A binder for this site on the alkyl hydroperoxide reductase AhpD of Alteromonas had to cover aromatic rings and prolines while accommodating the polar and charged groups around them. Burying nonpolar surface generally favors association, but a polar group stripped of water needs a new partner.

The target sequence was: MTNALTPNYLYQHYPNIPTSLTSLVSEHTSDALPSKLIHLVRLLASQINNCEFCQNMHIQEALKDGDTLQRIDALPTWKSCLLFTEQEKQALLWTKTLTLLHENNNIADEYKDTLEAFGEQRFMALTTVILQINSWNRIAKGLGF

The starting design, an 87-residue minibinder, was: EEEEEEDVEEIKLLAAELDDEDLEIVRALMKTLVKQHNKNKNDDDDDDDDDGGGGFSLDDMTEKELRRYSHSLRQIMRFIINYRLRQ

Co-folded model of the target and the binder:
């Protein structure tokens, strides 16, 4: 019986994938954003992509860094939830937009609003985190992790 | 600076959750990552010269190296740990 492609097998035989993905969000890039926000972004993208593996990871990271079960439970309905700040909601909107590209006809407006809310450096850091997690979601879900 | 020390301590805790086989895999992956990073800095790369203690290993990582690659190392280790917990 041939084993499924496991994380260990991926690391051993296709190292350029994990090295490139983890390198997308450098220490400098991740320092530009609050860690709680990064966890929410990663969790929301993982929820949208139905990646339970990644959801479990990012729930634990959010709790470890001081977020609450109340905010985590509310995340799927973030848009109407008063527990998230307007800046958090803007990041979550951008996360949804880039995760579900086929569903949004107004990307230019959301690009402009997100760029204004964060400034270029933090906007690009946010965008890079979204790209990274969407790729990890595809690996984890696609390979059956 | 205090956050960086917490990150290094977390790496040690994560490593303790991994068996020897997983640690060797993580070590090899981080060696590849560091080599790729150094290649981007020095396009005129020379021969491999890891026969002296300039080599990179998880057990031999300096605190400076742990801090520099902290986010990558934690991500890589957490990925394996989460997989094992779900088996």
């Amino acid at each position: 019986m041939t084993n499924a492609l496991t994380p260990n097998y991926l690391y051993q035989h296709y190292p350029n994938i994990p090295t490139s993905l983890t390198s997308l969000v450098s220490e400098h890039t991740s320092d530009a954003l609050p860690s709680k926000l990064i966890h929410l972004v990663r969790l929301l993208a993982s929820q949208i992509n139905n990646c339970e593996f990644c959801q479990n990871m990012h729930i634990q990271e959010a709790l470890k860094d001081g977020d609450t079960l109340q905010r985590i439970d509310a995340l799927p309905t973030w848009k109407s939830c008063l527990l998230f700040t307007e800046q958090e909601k803007q990041a979550l909107l951008w996360t949804k937009t880039l995760t579900l590209l086929h569903e949004n006809n107004n990307i230019a407006d959301e690009y402009k609003d997100t760029l204004e809310a964060f400034g270029e450096q933090r906007f690009m850091a946010l965008t890079t985190v979204i790209l990274q997690i969407n790729s990890w979601n595809r690996i984890a879900k696609g390979l059956g992790f | 600076e205090e956050e960086e020390e917490e990150d290094v301590e977390e790496i040690k805790l994560l490593a303790a959750e991994l068996d020897d086989e997983d640690l060797e895999i993580v070590r090899a992956l981080m060696k590849t990552l560091v080599k790729q990073h150094n290649k981007n800095k020095n396009d005129d790369d020379d021969d491999d010269d890891d026969d002296g203690g300039g080599g990179f290993s998880l057990d031999d990582m300096t605190e400076k190296e742990l801090r520099r690659y902290s986010h990558s190392l934690r991500q890589i280790m957490r990925f394996i740990i989460n997989y094992r917990l779900r088996q």

All structures were computed, and each outcome came from comparing predicted interfaces, with nothing measured.

The binder's second helix lay along the target from N8 to T19. Its third helix crossed the target's aromatic Y11, F53, W136 and F145 and reached the acidic E52 and E61. Each variant was made by mutating the template, meaning the best binder design so far.

The first variant, I25→L/L33→W, was predicted to weaken binding greatly. In the second helix, I25 had rested against target N8, Y11 and Q12, and L33 against target T19. Leucine kept the volume of isoleucine but moved its branch point, while tryptophan added a large ring. Either could have spoiled the fit, but the binder could no longer be placed reliably, so the cause stayed open.

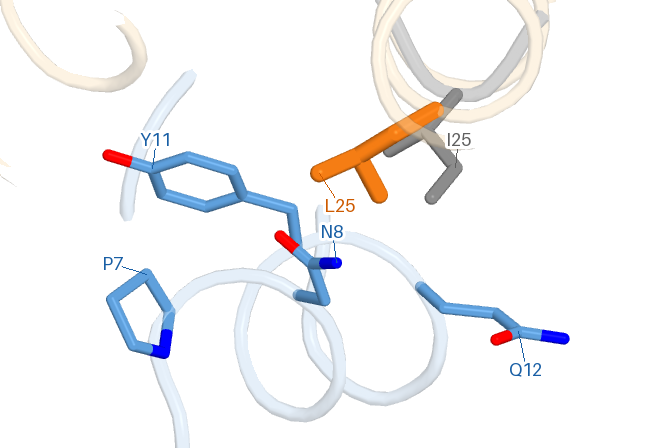
Binder mutation I25→L is shown with the old side chain in gray, the new one in orange, and target P7, N8, Y11 and Q12 in blue. Only one of the repeated predictions is pictured each time, with dashes for its possible hydrogen bonds; the text counts only contacts that most of the models share.

With N82→F/Y83→F, the modelled interface deteriorated sharply. Near the end of the third helix, N82 had hydrogen-bonded to the backbone of target F53, and Y83 had covered target T6, P7, F53 and F145. The phenylalanines removed an amide and a hydroxyl, and no dependable complex emerged. The missing amide was a plausible cause, though it was not tested alone.

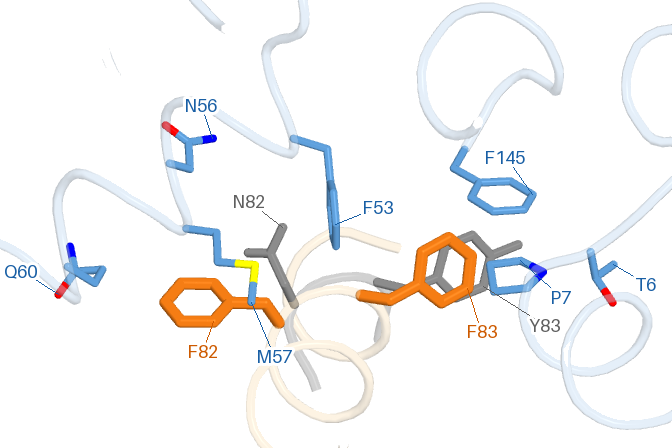
N82→F/Y83→F is shown near target T6, P7, F53, M57 and F145.

Predicted affinity decreased greatly with I25→P/R78→F. Binder P25 still touched target N8 and Y11 but not Q12, and its neighbors D22 and L29 also lost contacts, as might follow if proline distorted the helix. In the third helix, F78 lay against target M57 and E61 but could not replace arginine's salt bridge to the latter. A new bridge from binder R74 to target D65 evidently did not compensate.

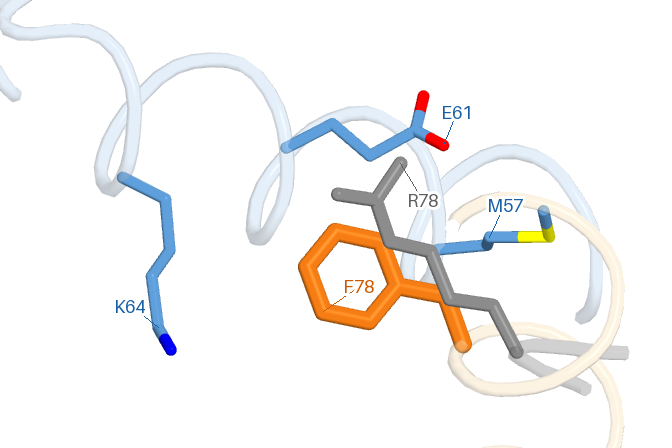
R78→F is shown with target M57, E61 and K64.

The pair I25→L/I76→V was predicted to diminish binding severely. The isoleucines had met target Y11 from separate helices, with I76 also making a backbone hydrogen bond, and the variant had no credible bound position. Both mutations preserved nonpolar character, which suggested that exact shape mattered at one or both sites.

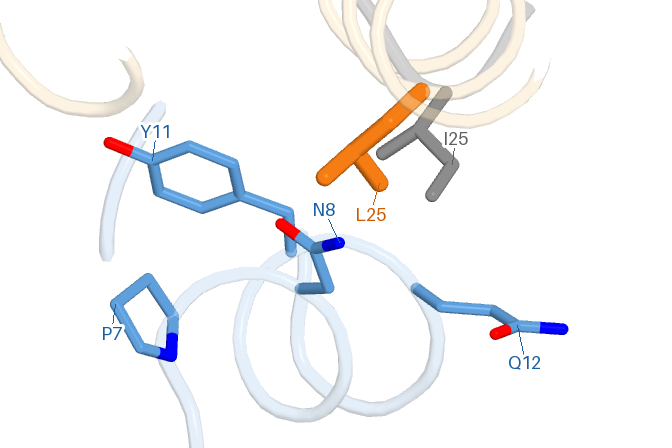
I25→L appears beside target P7, N8, Y11 and Q12.

For I80→E/R86→Y, predicted affinity decreased steeply. In the third helix, I80 had leaned on target Y11, while R86 had lain against target F53 and formed a salt bridge with E52. The new arrangement was too uncertain to inspect, but setting a carboxylate against an aromatic ring and removing a complementary charge could each have been costly.

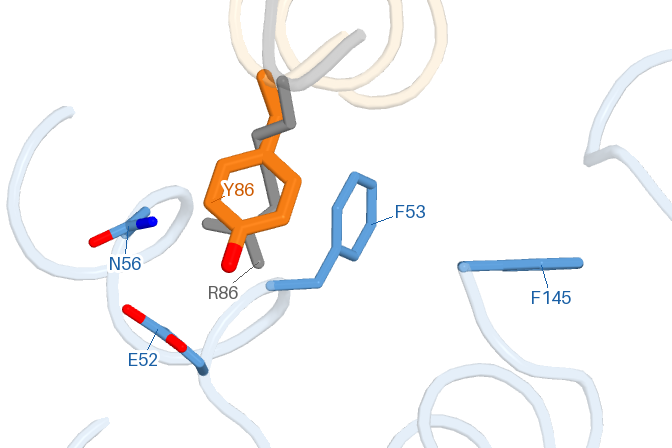
R86→Y is drawn with target E52, F53, N56 and F145.

Q36→N/H71→N left the modelled interface essentially unchanged. In the second helix, the shorter N36 only grazed target N16 and T19, to which glutamine had hydrogen-bonded. In the third, N71 stayed against target E27, now with a backbone hydrogen bond, and also bonded to target S30. These polar contacts appeared able to rearrange at little cost, but without a gain the template was retained.

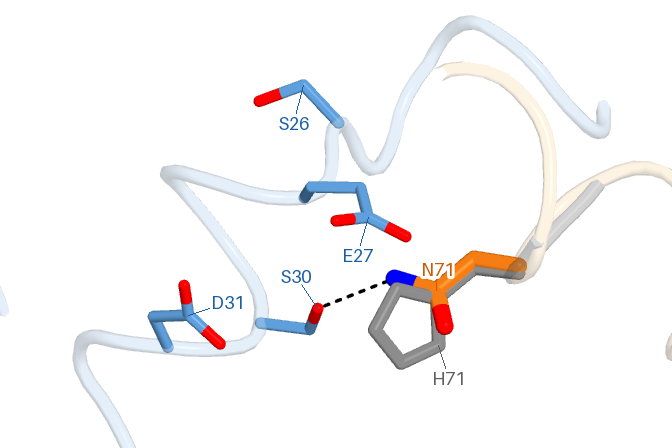
H71→N is shown beside target S26, E27, S30 and D31.

The variant I76→E/F79→Y was predicted to weaken binding drastically. Binder F79 had sat among target P7, F53, M57, W136 and F145, a helical turn from where I76 met target Y11. No reliable placement survived the mutations, perhaps because a charge and a hydroxyl were poorly accommodated on this largely nonpolar surface.

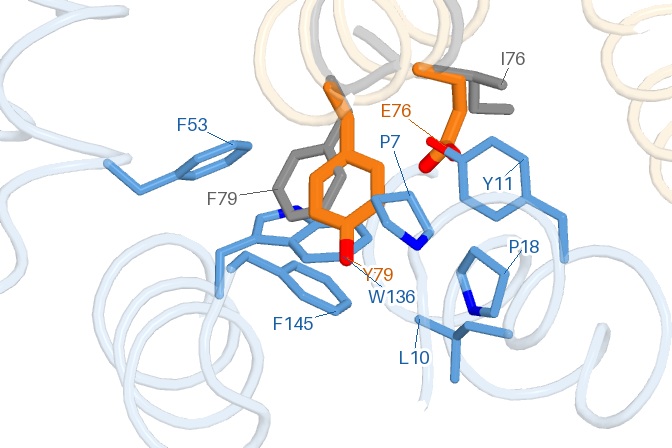
I76→E/F79→Y is laid onto the earlier design's pose, among target P7, Y11, F53, W136 and F145.

Predicted affinity held about steady with R67→I/Q75→M. In the third helix, R67 had only brushed target E27, and I67 made no lasting contact. M75 gave up glutamine's hydrogen bonds to target T22 and W136 but still touched both and reached Q132. Nonpolar contact may have offset the lost bonds, and neither mutation was carried forward.

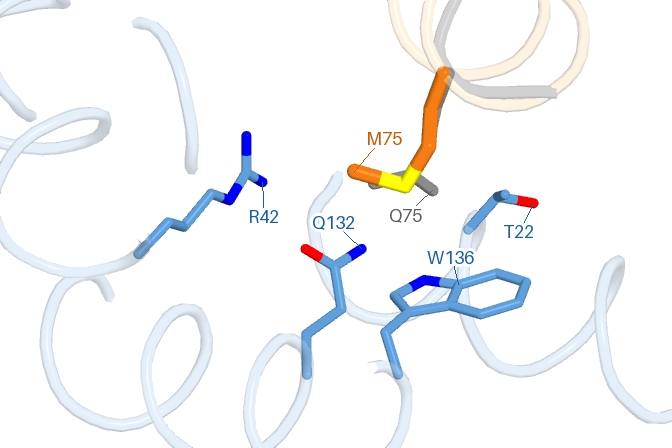
Q75→M appears with target T22, R42, Q132 and W136.

The modelled interface deteriorated greatly with I25→Y/L33→E. A bulky ring replaced the compact side chain beside target N8, Y11 and Q12, and a carboxylate replaced the leucine on target T19. Crowding and the cost of dehydrating a charge were both possible, but there was no trustworthy complex in which to distinguish them.

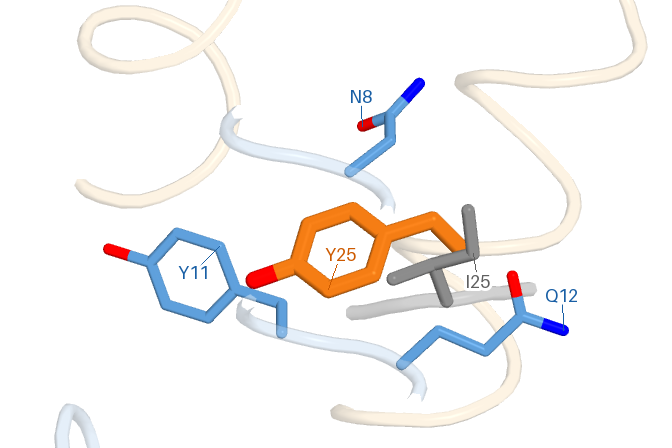
I25→Y is shown against target N8, Y11 and Q12.

D22→A/L29→I was predicted to diminish binding sharply. Alanine could not reproduce the hydrogen bond from binder D22 to target N8. Binder L29 had spanned target Y11, P15, P18 and T19, and isoleucine, which branches nearer the backbone, may have fitted that surface less well. The bound geometry became uncertain, leaving both explanations tentative.

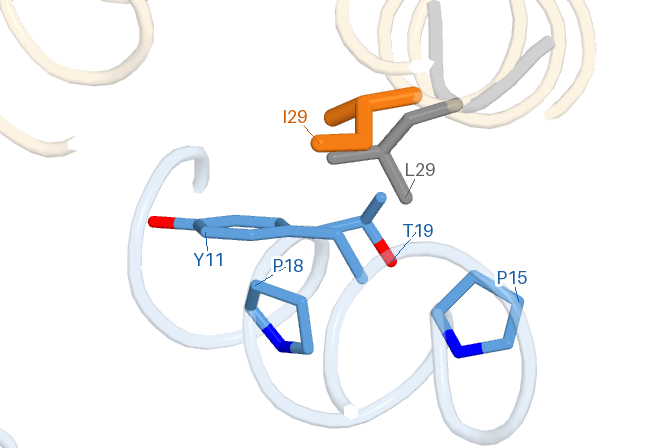
L29→I is drawn among target Y11, P15, P18 and T19.

With L33→Q/Q75→E came a large decrease in predicted affinity. The first mutation made the side chain facing target T19 polar, and the second exchanged the amide bonded to target T22 and W136 for a charge. No convincing complex resulted. Since methionine had been tolerated at binder position 75, the new charge or the loss of L33 seemed a likelier cause than the missing amide.

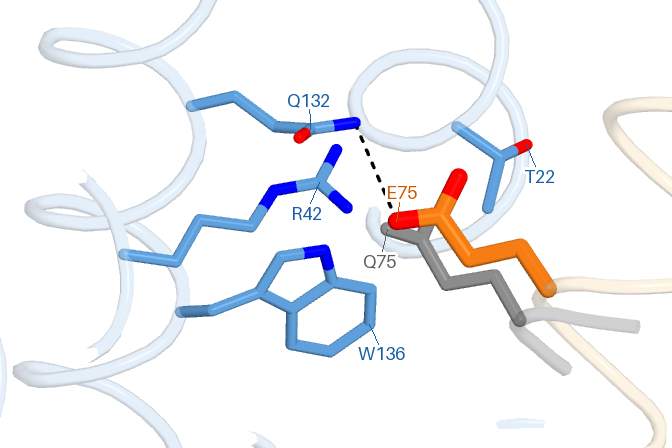
Q75→E is shown near target T22, R42, Q132 and W136.

The pair F79→M/Y83→W was predicted to strengthen binding. M79 kept the contacts with target P7, F53, W136 and F145 and exchanged M57 for Y11. W83 set a larger ring against the same target residues as tyrosine, namely T6, P7, F53 and F145, while binder I80 gained contact with target N8. A flexible nonpolar chain beside a broad ring may have matched this patch more closely, although their contributions could not be separated. This variant became the template.

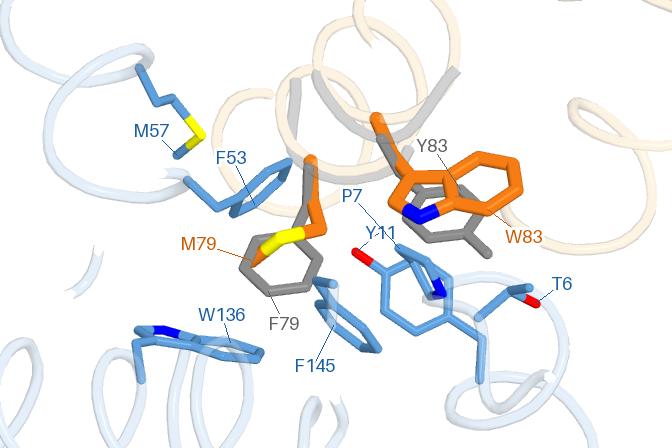
F79→M/Y83→W is shown among target T6, P7, Y11, F53, M57, W136 and F145.

On that template, E3→Q/R74→K improved the modelled interface. In the first helix, E3 had been close to the like charge of target D31, so neutral glutamine may have relieved a repulsion. Q3 made no persistent contact, however, nor did either residue at binder position 74, and binder E10 lost its salt bridge to target K64. The contacts thus explained the gain only in part. Both mutations joined the template.

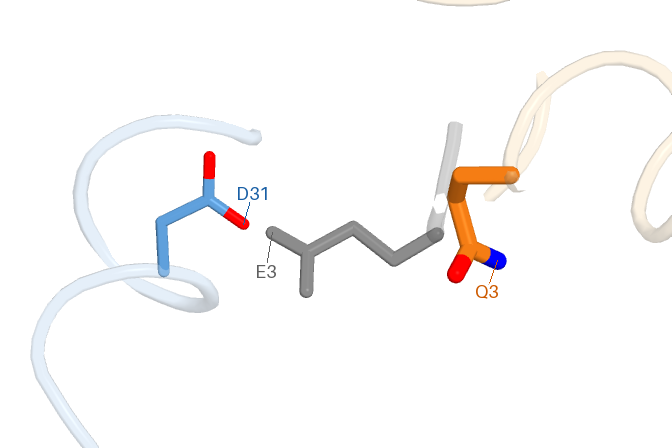
E3→Q is shown with target D31.

Y69→P/I76→M was predicted to weaken binding greatly. M76 preserved the interactions with target Y11 and added T22, while P69 just reached target E27 from a position that had made no stable contact. Elsewhere in the third helix, R68, Q75 and N82 lost interactions with target E27, W136 and F53, respectively. Proline may have disturbed the helix, but the methionine could not be ruled out.

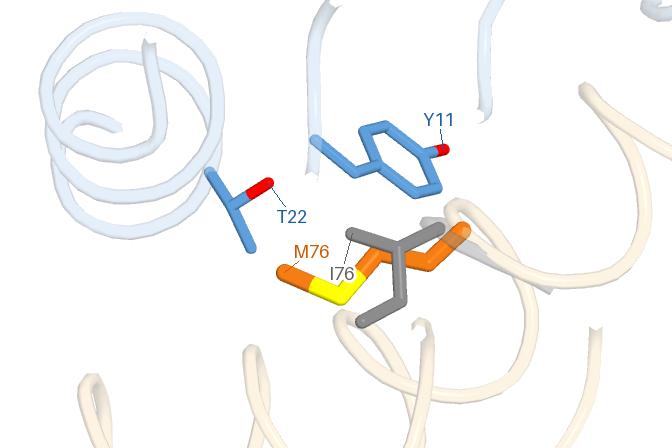
I76→M appears beside target Y11 and T22.

Under R78→K/R86→K, the modelled interface deteriorated severely. The salt bridges to target E61 and E52 disappeared, with K78 lying against target F53 and K86 bonding to the backbone of target F145. Charge was conserved, so arginine's longer reach and broad guanidinium group probably mattered at one or both positions.

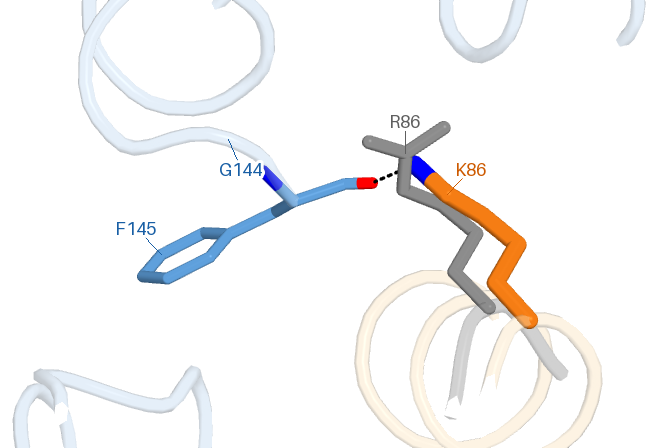
R86→K is shown near target G144 and F145, with the old binder laid onto the new pose.

Predicted affinity decreased sharply for I76→M/I80→M. Both methionines still touched target Y11, and M80 retained target N8, so the local contacts did not explain the result. Farther away, binder Q36 lost its hydrogen bonds to target N16 and T19, and other contacts rearranged. The more rigid isoleucines may have seated the helices better.

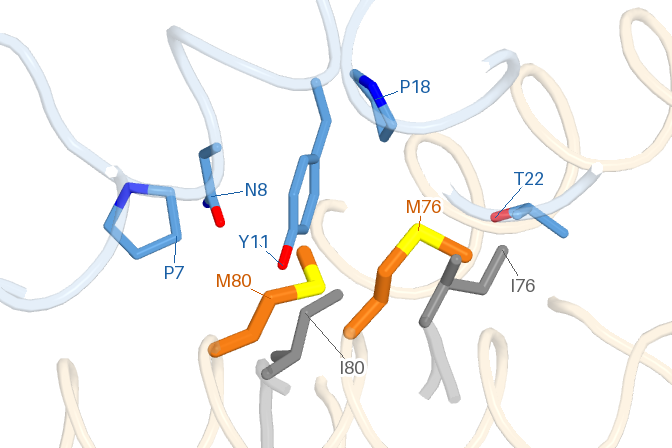
I76→M/I80→M is drawn with target P7, N8, Y11, P18 and T22.

The variant T32→I/I76→M was predicted to diminish binding. In the second helix, I32 kept target T19 and added P15, while M76 remained on target Y11. Salt bridges formed elsewhere, but binder L29 lost contact with target T19, and Q36 its bond to target N16. Every variant containing M76 had fared worse, which suggested a preference for isoleucine, although that mutation was never isolated.

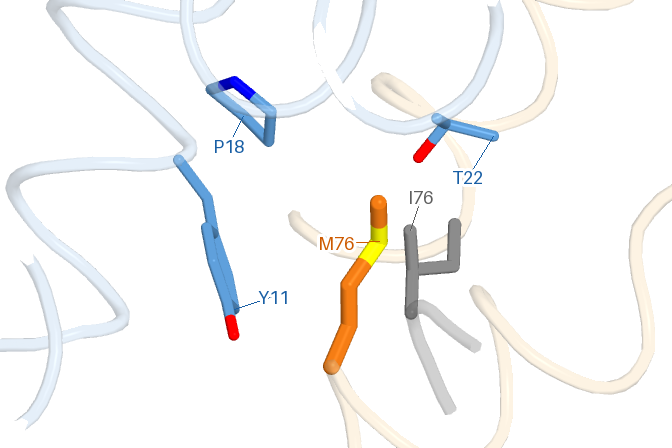
I76→M is shown near target Y11, P18 and T22.

The best design overall carried E3→Q/R74→K/F79→M/Y83→W. Its interface was modelled with confidence, and its predicted binding was far stronger than that of the starting design.

Its sequence was: EEQEEEDVEEIKLLAAELDDEDLEIVRALMKTLVKQHNKNKNDDDDDDDDDGGGGFSLDDMTEKELRRYSHSLKQIMRMIINWRLRQ

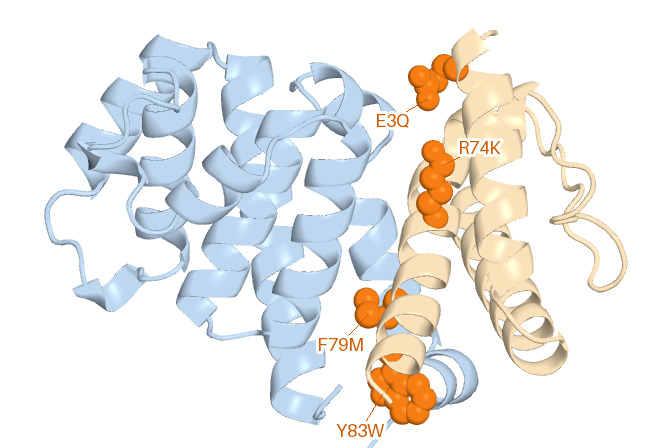
The whole final complex is shown with the target in pale blue, the binder in pale orange, and the side chains of E3→Q/R74→K/F79→M/Y83→W as orange spheres.

The predictions favored a closely fitted nonpolar center. Binder M79 and W83 together supplied a flexible chain and a large ring for the patch around target P7, F53 and F145. The branched aliphatic side chains of binder I25, L29, I76 and I80 surrounded target Y11, and L33 covered target T19. At the rim, the favored design paired binder R78 and R86 with target E61 and E52, kept hydrogen bonds from binder D22 and N82, and had a neutral residue at position 3. Binder positions 36, 67, 71 and 75 showed some latitude.

Because mutations came in pairs, the warnings applied most firmly to those combinations. The predictions disfavored variants that put proline in the contacting helices, brought glutamate into the packed interface, or exchanged the bridging arginines for lysines. Around target Y11, they favored keeping the exact shapes of the leucine and isoleucines, since even conservative replacements accompanied losses in predicted affinity.